# A helical minibinder on the strand-and-loop face of a secreted gammaproteobacterial protein

A lone tryptophan marks the site studied here, set in a strand beside apolar and proline-rich neighbours. The target is a secreted protein from Gammaproteobacteria, possibly one domain of it, and the binder is a 65-residue helical minibinder. Every structure and every outcome below is computed; none has been measured.

Target sequence: MKTFSKIIAVAVCVLSLSAHADGYRVVELGGGSPSDIPWVRIITNQNDWDDLARESYAANGMSPVVLCGDTPMGIDCMASPPAVDFETEQVVVGGLGLQPDSGHNMVVSNVFASESSGYQYVGVMDIVPGSGCATLPVVTNPMIAIVVEKTDLPLRLGFSIATTSCDILTLDL

Starting binder sequence: MEEQLKVIEERLEKMDLSEEEKEERKKNLIEIVKENDITDPNRIPSVLAAYHLQRAFEGIQEAQQ

This is the structural model for those sequences.
Amino acid sequence: MKTFSKIIAVAVCVLSLSAHADGYRVVELGGGSPSDIPWVRIITNQNDWDDLARESYAANGMSPVVLCGDTPMGIDCMASPPAVDFETEQVVVGGLGLQPDSGHNMVVSNVFASESSGYQYVGVMDIVPGSGCATLPVVTNPMIAIVVEKTDLPLRLGFSIATTSCDILTLDL
Amino acid sequence: MEEQLKVIEERLEKMDLSEEEKEERKKNLIEIVKENDITDPNRIPSVLAAYHLQRAFEGIQEAQQ
């Protein structure tokens, strides 16, 4: 009879675990970049976010007044950017200015916040066409907006360029 | 190099910088172009963007202190 050790431990302490994935998301403003030269802003409140969305609409010649609602008559509303909770989040947003060709791809290279380093980091990479790449010879104005956690740590930003390889390969599929 | 320099000068002229700052950045961009053997003038706007964004990032970091 094994009753004296029947207390089954419940502690499946699983915790832990949590290697937390990086907490960020890339969002779209709906318009264009508001600057023809390189720029970056840190947006920490709703009013500045709303103002940037209007600048972005204006950059594409778009009206900031849009229809909202499902009806044919619609109700005129001011354009709204993607939702951000500025109690816990902030936005790193910026652009390259005018580029003479297509093929720029701005991506997040890294995001973290570290008490041991004492800062929050947001890194962006411009992946540009390599010499073998075909691009369209059209003017573009690439922009990226990145929603990240709002922290008390100093914010540090990084920017890098990487080139893609577009060498023709005789590879099978 | 003359084509790359022309593009560098055109892009810097649009910026709201003092003439002293424009000249300093022009010199630094020329060195970057040489050190990385950048021969295609169409690559200059992206190189310049990276350089100017690094300088803007430094300014943001200083303003938070």
């Amino acid at each position: 009879m094994k009753t004296f050790s029947k207390i089954i431990a419940v502690a499946v302490c699983v915790l832990s675990l949590s290697a937390h994935a990086d907490g960020y998301r890339v969002v779209e403003l709906g318009g264009g970049s508001p600057s023809d030269i390189p720029w970056v802003r840190i947006i920490t409140n709703q009013n500045d976010w709303d103002d940037l969305a209007r600048e972005s609409y204006a950059a594409n010649g778009m009206s900031p007044v849009v229809l909202c609602g499902d009806t044919p008559m619609g109700i005129d509303c001011m354009a709204s950017p993607p939702a951000v909770d500025f109690e816990t989040e902030q936005v790193v947003v910026g652009g390259l200015g005018l580029q003479p060709d297509s093929g720029h791809n701005m991506v997040v290279s890294n995001v973290f916040a570290s008490e041991s380093s004492g800062y929050q980091y947001v890194g962006v990479m411009d992946i540009v066409p390599g010499s073998g790449c075909a691009t369209l010879p059209v003017v573009t104005n690439p922009m990226i907006a990145i929603v990240v956690e709002k922290t008390d740590l100093p914010l540090r930003l990084g920017f890098s360029i990487a080139t893609t390889s577009c060498d023709i390969l005789t590879l099978d599929l | 190099m003359e084509e790359q320099l022309k593009v560098i000068e055109e892009r810097l002229e649009k910026m709201d910088l003092s003439e002293e700052e424009k000249e300093e950045r022009k010199k630094n961009l020329i060195e970057i172009v040489k050190e990385n053997d950048i021969t295609d003038p169409n690559r200059i706007p992206s190189v310049l963007a990276a350089y100017h964004l690094q300088r803007a990032f430094e300014g943001i970091q200083e303003a938070q202190q």

The tryptophan is W39 of the target. Around it lie three kinds of surface: an apolar floor (V40, I42, L157, F159, I161), a loop from L96 to H104 that offers backbone polar groups and the acidic D101, and a second acid, D126, close to H104. In the starting design the binder's third helix supplies most of the contacts. L53 and F57 lie on the floor, P45 and S46 bond through their backbones to Q99, and Q64 reaches the backbone of L155. From helix 1, R11 bonds to the backbone of L98, and M15, in the loop that follows, rests on I37 and P38. This design is the first reference.

1. The first variant carries V47P, a change within helix 3. V47 makes only a light contact with the target's I161. The variant is predicted to bind much more weakly, and the reference stands. The model finds no dependable placement for the complex, so no contacts of P47 can be read. The likely reason lies in the binder itself: proline lacks the backbone N–H that a helix normally uses, so it may disturb the helix that carries the interface.

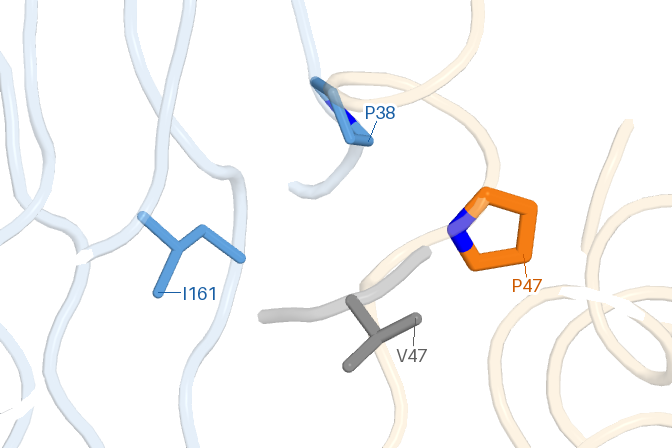
Close-up of V47P laid onto the earlier design's pose, with target residues P38 and I161; the old side chain is gray, the new one orange and the target blue. These views use one predicted model apiece and draw its polar contacts as dashes; the text follows the consensus of the predictions, so the two can differ.

2. The next change, P45A, falls near the start of the same helix. P45 rests against the target's P100 and bonds through its backbone to Q99. The change is predicted to be helpful, and A45 is carried into the new reference. A45 keeps its contact with P100 but loses the bond to Q99, as does S46, and M15 lets go of I37. In exchange, R43 forms a salt bridge with D101 and touches V128, while N42 also reaches D101. The pairing of opposite charges is a plausible source of the gain.

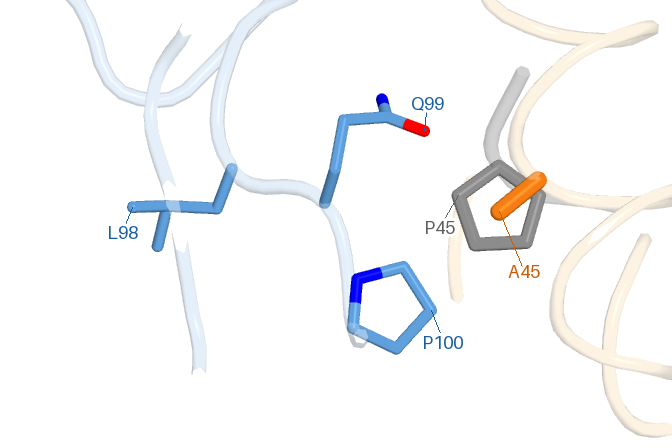
Close-up of P45A, with target residues L98, Q99 and P100.

3. Four changes arrive together: S46Q, L53F, Q54P and F57M. S46 only brushes Q99, H104, V128 and I161. L53 packs against P38, W39 and F159, Q54 bonds through its side chain to the backbone of F159, and F57 covers V40, L157, G158 and F159. The combination is expected to reduce affinity severely, and the reference is unchanged. No trustworthy pose results. Q54P puts a proline inside the helix, which may contribute, but the four effects cannot be separated.

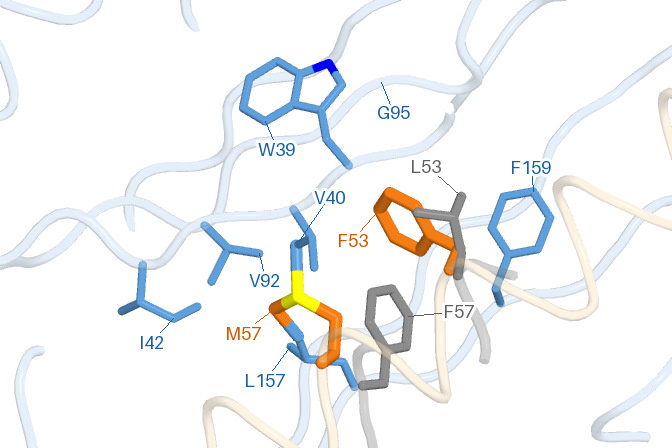
Close-up of L53F and F57M, with target residues W39, V40, I42, V92, G95, L157 and F159.

4. S46L tests position 46 alone. The serine is small and polar, with only slight contact to Q99, H104, V128 and I161. This variant is predicted to bind more tightly and becomes the reference. L46 now packs against H104, V128 and I161, and its backbone bonds to Q99. A larger, apolar side chain probably fills space beside V128 and I161 that serine leaves open.

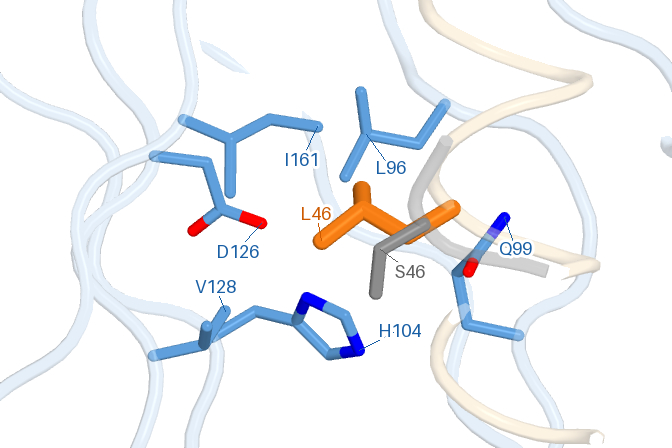
Close-up of S46L, with target residues L96, Q99, H104, D126, V128 and I161.

5. Another set of four follows: N42I, R43E, I60L and Q64L. In the reference, N42 touches P100 and D101, R43 lies lightly against V128 and P129, and I60 packs on V40 and I42. Q64 packs on P154 and L155 and bonds through its side chain to the backbone of L155. Together the changes are predicted to be very harmful, and none is kept. The complex has no reliable pose. R43E places a negative charge in the neighbourhood of the acidic D101, a possible cause of repulsion, though the other three changes may matter as much.

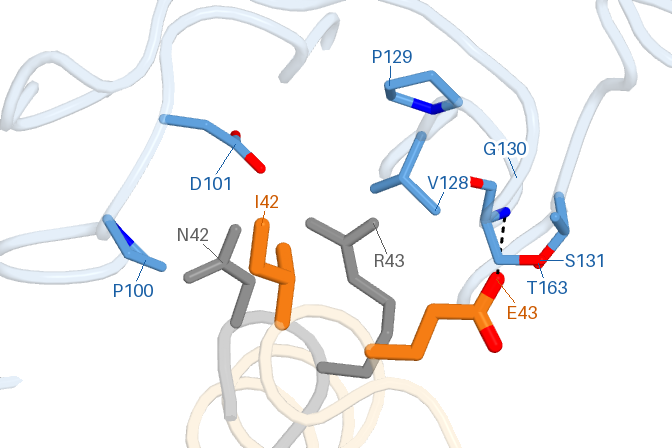
Close-up of N42I and R43E, with target residues P100, D101, V128, P129, G130, S131 and T163.

6. A50I enlarges a small residue that faces the target's F159. The single change is expected to reduce affinity, so A50 stays. I50 does gain I161 while keeping F159, but its neighbours shift: L46 trades V128 for L96, L53 trades P38 for V40, and H52 loses its side-chain bond to the backbone of P38. Q54 picks up a bond to the backbone of L157. The added bulk may be crowding the helix out of its earlier seat.

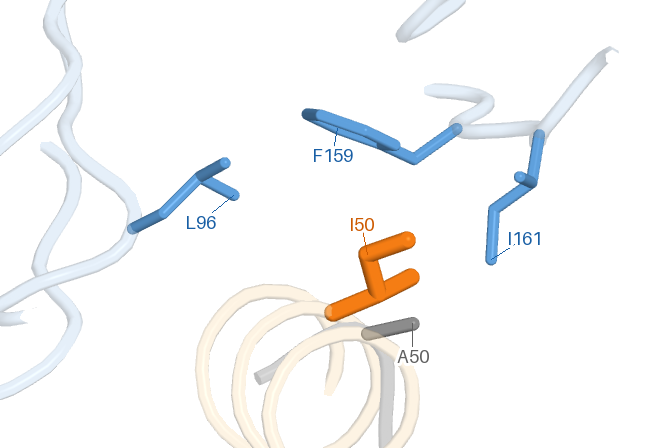
Close-up of A50I, with target residues L96, F159 and I161.

7. The next variant combines M15R, R43M, L46M and F57M. M15 packs on P38 and R43 lies lightly on V128 and P129. L46 holds H104, V128 and I161 along with its backbone bond to Q99, and F57 covers V40, L157, G158 and F159. The set is predicted to bind far more weakly, and the reference remains. With no settled pose, the contacts cannot explain the loss. One possibility is that replacing the aromatic F57 with a flexible methionine costs cover over the apolar floor, but the result belongs to all four changes.

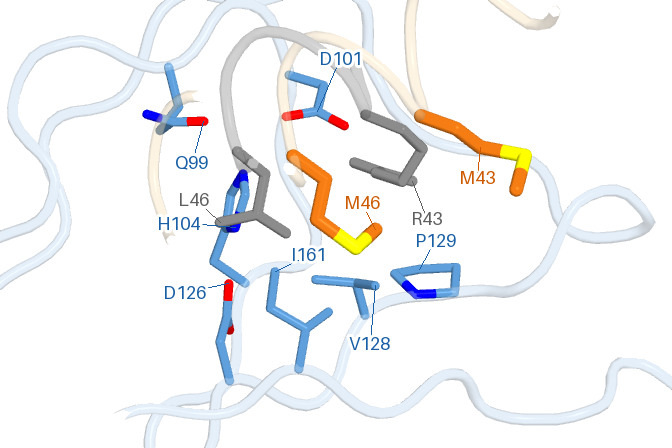
Close-up of L46M and R43M laid onto the earlier design's pose, with target residues Q99, D101, H104, D126, V128, P129 and I161.

8. V7A lies in helix 1, where V7 has no lasting contact with the target. Even so, the change is predicted to be harmful and is dropped. A7 does not touch the target either, and the one recorded difference is a new contact between L46 and F159. The contacts do not account for the loss; a weaker fit within the binder is conceivable.

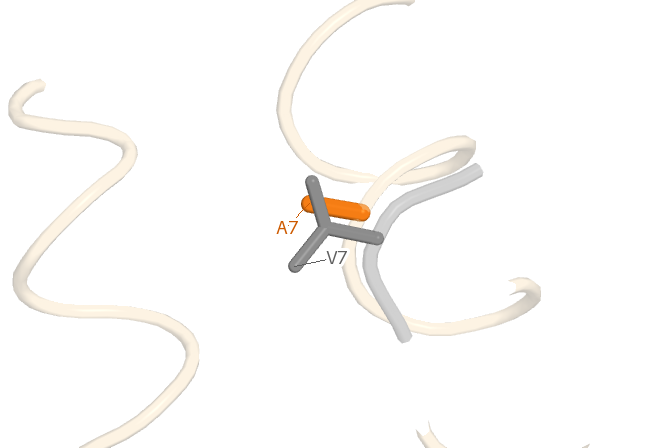
Close-up of V7A, with no target residue near enough to be drawn.

9. F57V trims the phenylalanine that covers V40, L157, G158 and F159. The smaller residue is expected to bind more weakly, and F57 is retained. V57 reaches only L157, and the backbone bond from L46 to Q99 disappears. Valine is probably too small to cover this apolar patch.

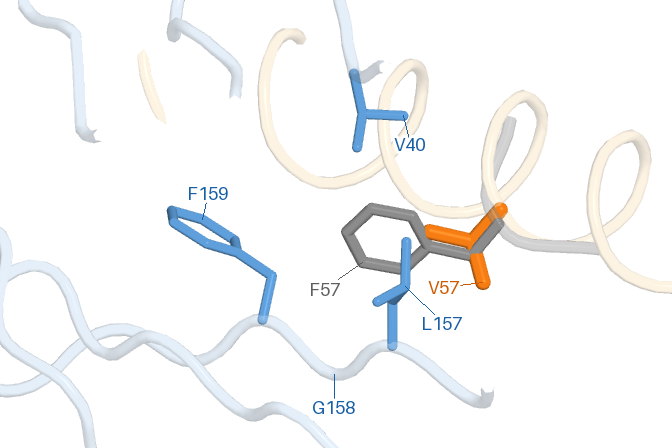
Close-up of F57V, with target residues V40, L157, G158 and F159.

10. Q64F replaces a polar residue near the end of helix 3. Q64 packs on P154 and L155 and bonds through its side chain to the backbone of L155. The variant is predicted to bind much more weakly, leaving the reference as it was. F64 finds no lasting contact. F57 slides from G158 and F159 towards L155 and R156, and Q61 takes over a bond to the backbone of L155. Phenylalanine cannot replace the side-chain hydrogen bond, which may explain part of the loss.

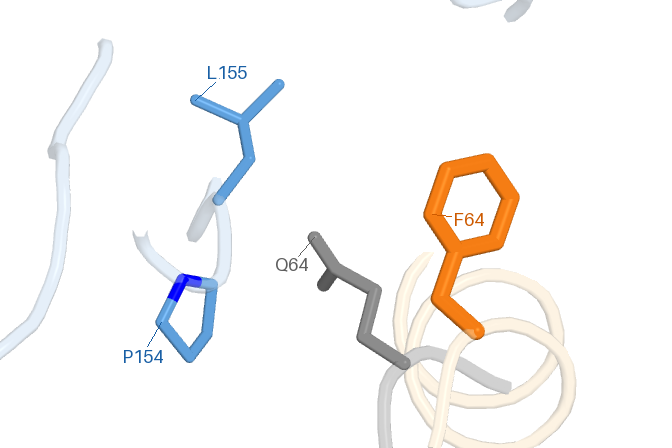
Close-up of Q64F, with target residues P154 and L155.

11. R25Y, L46Q, A50I and L53V are made together. R25, in helix 2, has no steady contact with the target. L46 packs on H104, V128 and I161 and bonds through its backbone to Q99; A50 touches F159; L53 lies on P38, W39 and F159. The combination is predicted to be helpful, and all four changes enter the reference. Q46 keeps the bond to Q99 and adds a side-chain bond to D126, while giving up V128. I50 packs on F159 and I161, and V53 exchanges W39 for V40. Q54 now bonds to the backbone of L157 and packs on L157 and F159, F57 leaves G158 and F159, and Q61 leaves R156. Y25 stays clear of the target. The polar partner for D126 is an attractive explanation, but no single change can be credited, and A50I alone was unfavourable in the earlier reference.

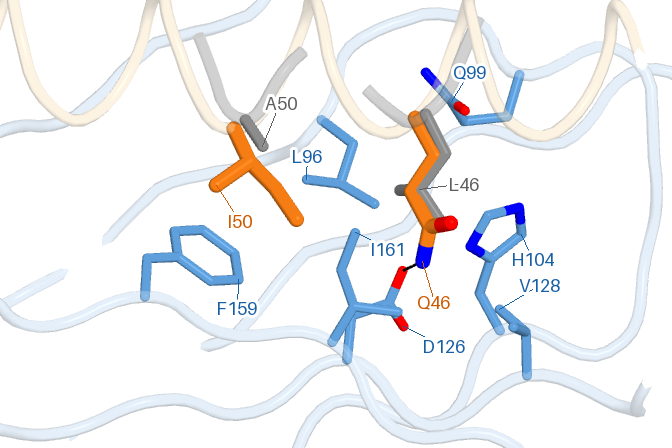
Close-up of L46Q and A50I, with target residues L96, Q99, H104, D126, V128, F159 and I161.

12. F57I returns to position 57, where the phenylalanine now spans V40, I42, L155, R156 and L157. The change is predicted to be harmful, and F57 is kept. I57 holds only L157. H52 loses its bond to the backbone of P38, and Q54 loses its packing on L157 and F159. As with valine, the aliphatic side chain probably covers too little surface.

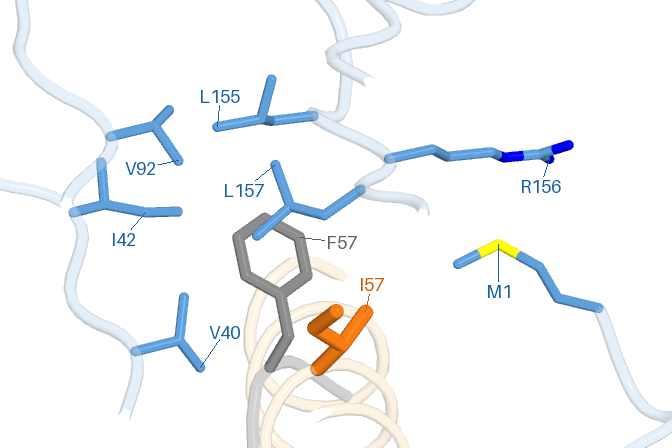
Close-up of F57I, with target residues M1, V40, I42, V92, L155, R156 and L157.

13. H52I exchanges a histidine that packs on P38 and bonds through its side chain to that residue's backbone. The change is predicted to be harmless, with affinity about the same, and the reference keeps H52. I52 still packs on P38 but has no hydrogen bond. Greater apolar character may offset the lost bond.

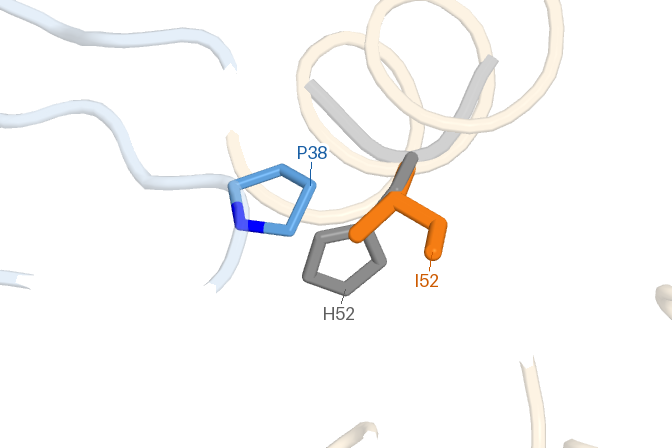
Close-up of H52I, with target residue P38.

14. A49Q puts a longer, polar side chain where A49 nestles against P38 and L96. A large loss of affinity is expected, and A49 remains. The model gives no dependable pose. There is probably too little room here for glutamine's extra length.

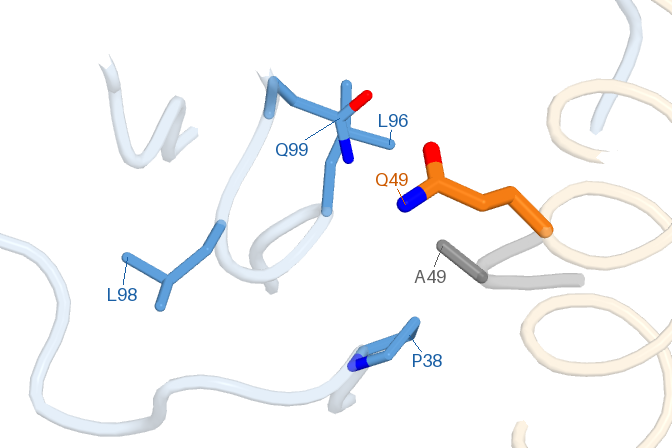
Close-up of A49Q, with target residues P38, L96, L98 and Q99.

15. I50H alters the isoleucine that packs on F159 and I161. The variant is predicted to bind more weakly, and I50 is retained. H50 keeps both contacts and even gains a hydrogen bond to D126, but Q54 loses its packing on L157 and F159. A polar ring is probably a poorer match than isoleucine for these apolar neighbours, and the new bond does not make up for it.

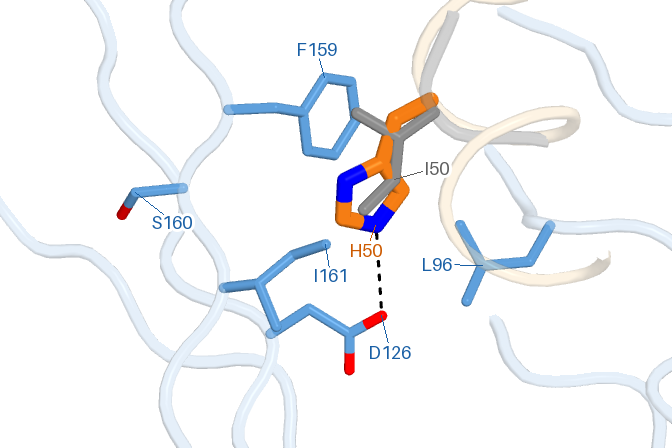
Close-up of I50H, with target residues L96, D126, F159, S160 and I161.

16. K14L lies at the edge of the interface, in helix 1, where K14 only grazes I37. The change is predicted to be harmless, with no clear shift in affinity, and K14 stays. L14 grazes I37 in the same way, so losing the charge appears to matter little here.

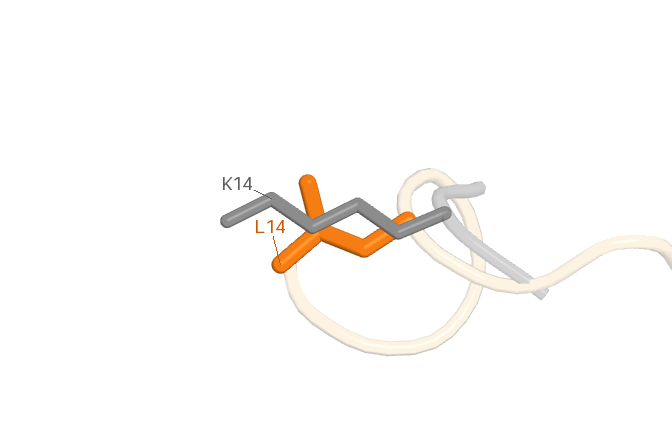
Close-up of K14L, with no target residue near enough to be drawn.

17. A49V, I50L, I60S and Q61F come as a set. A49 packs on P38 and L96, I50 on F159 and I161, and I60 on V40 and I42. Q61 packs on L155 and bonds through its side chain to its backbone. The set is expected to reduce affinity sharply, and none of it is carried forward. No reliable pose emerges. I60S would remove apolar surface facing V40 and I42, one likely cost among four that cannot be told apart.

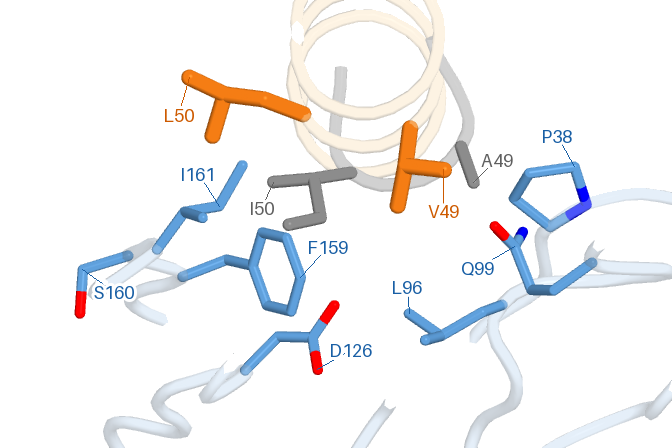
Close-up of A49V and I50L, with target residues P38, L96, Q99, D126, F159, S160 and I161.

18. F57K places a charged chain where F57 packs on V40, I42, L155, R156 and L157. The variant is predicted to bind far more weakly, and F57 stays. The pose is no longer dependable. A positive charge is likely to be costly among these largely apolar residues.

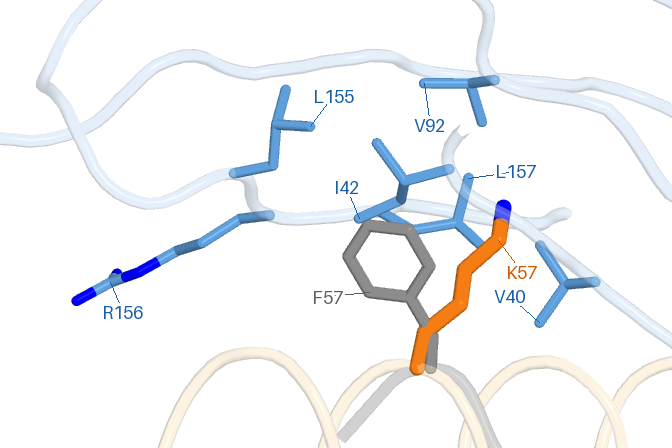
Close-up of F57K laid onto the earlier design's pose, with target residues V40, I42, V92, L155, R156 and L157.

19. Q46G strips the side chain from a residue that packs on H104 and I161 and bonds to D126, while its backbone bonds to Q99. The change is predicted to be harmful, and Q46 is kept. G46 retains the backbone bond alone, although N42 gains a hydrogen bond to D101. The loss probably reflects the missing side-chain contacts.

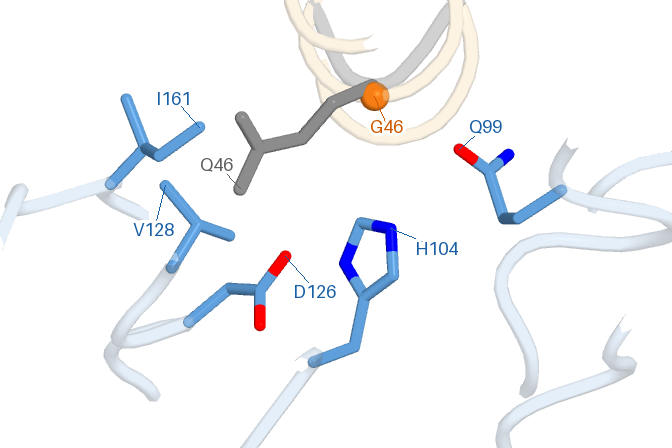
Close-up of Q46G, with target residues Q99, H104, D126, V128 and I161.

The best design overall is therefore the variant of paragraph 11, which carries P45A from paragraph 2 together with R25Y, L46Q, A50I and L53V. It is predicted to bind much more tightly than the starting design, and its modelled interface is confident.

Final binder sequence: MEEQLKVIEERLEKMDLSEEEKEEYKKNLIEIVKENDITDPNRIAQVLAIYHVQRAFEGIQEAQQ

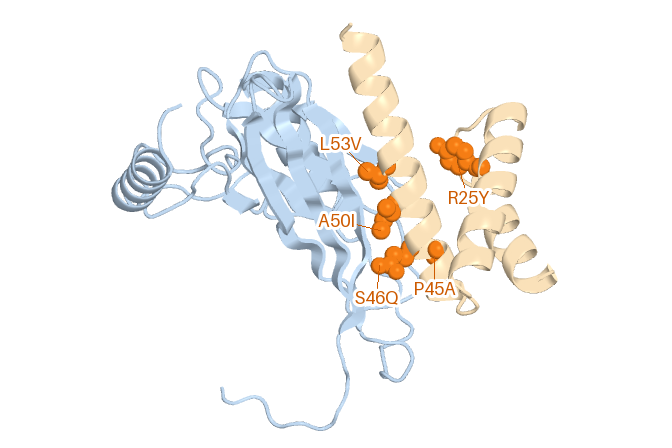
The whole final complex, with the target pale blue, the binder pale orange and the side chains that differ from the start shown as orange spheres.

What this target wants, as far as the predictions go, is one well-formed helix that presents an apolar face flanked by polar contacts. Position 57 is the clearest case: phenylalanine is favored over the target's V40, I42 and L157, valine and isoleucine fall short, and lysine is worse still. Position 46 needs a side chain with reach. Leucine improves on serine, glutamine serves well within a favorable set and can meet D126, and glycine loses ground. Position 49 should stay small against P38 and L96. Position 50 depends on its surroundings: isoleucine is unfavorable alone but acceptable in the final combination, where histidine is weaker.

At the rim, alanine is favored over proline at position 45, and R43 and N42 suit the acidic D101. Glutamine at position 64 is favored over phenylalanine beside L155. Positions 52 and 14 tolerate the single changes tried. The predictions advise against proline at position 47, and against charge or lost bulk at position 57. They also advise caution with residues that never touch the target, since V7A is unfavorable too. The remaining substitutions at positions 15, 43, 53, 60 and 61 were tried only in combination, so their separate effects stay open.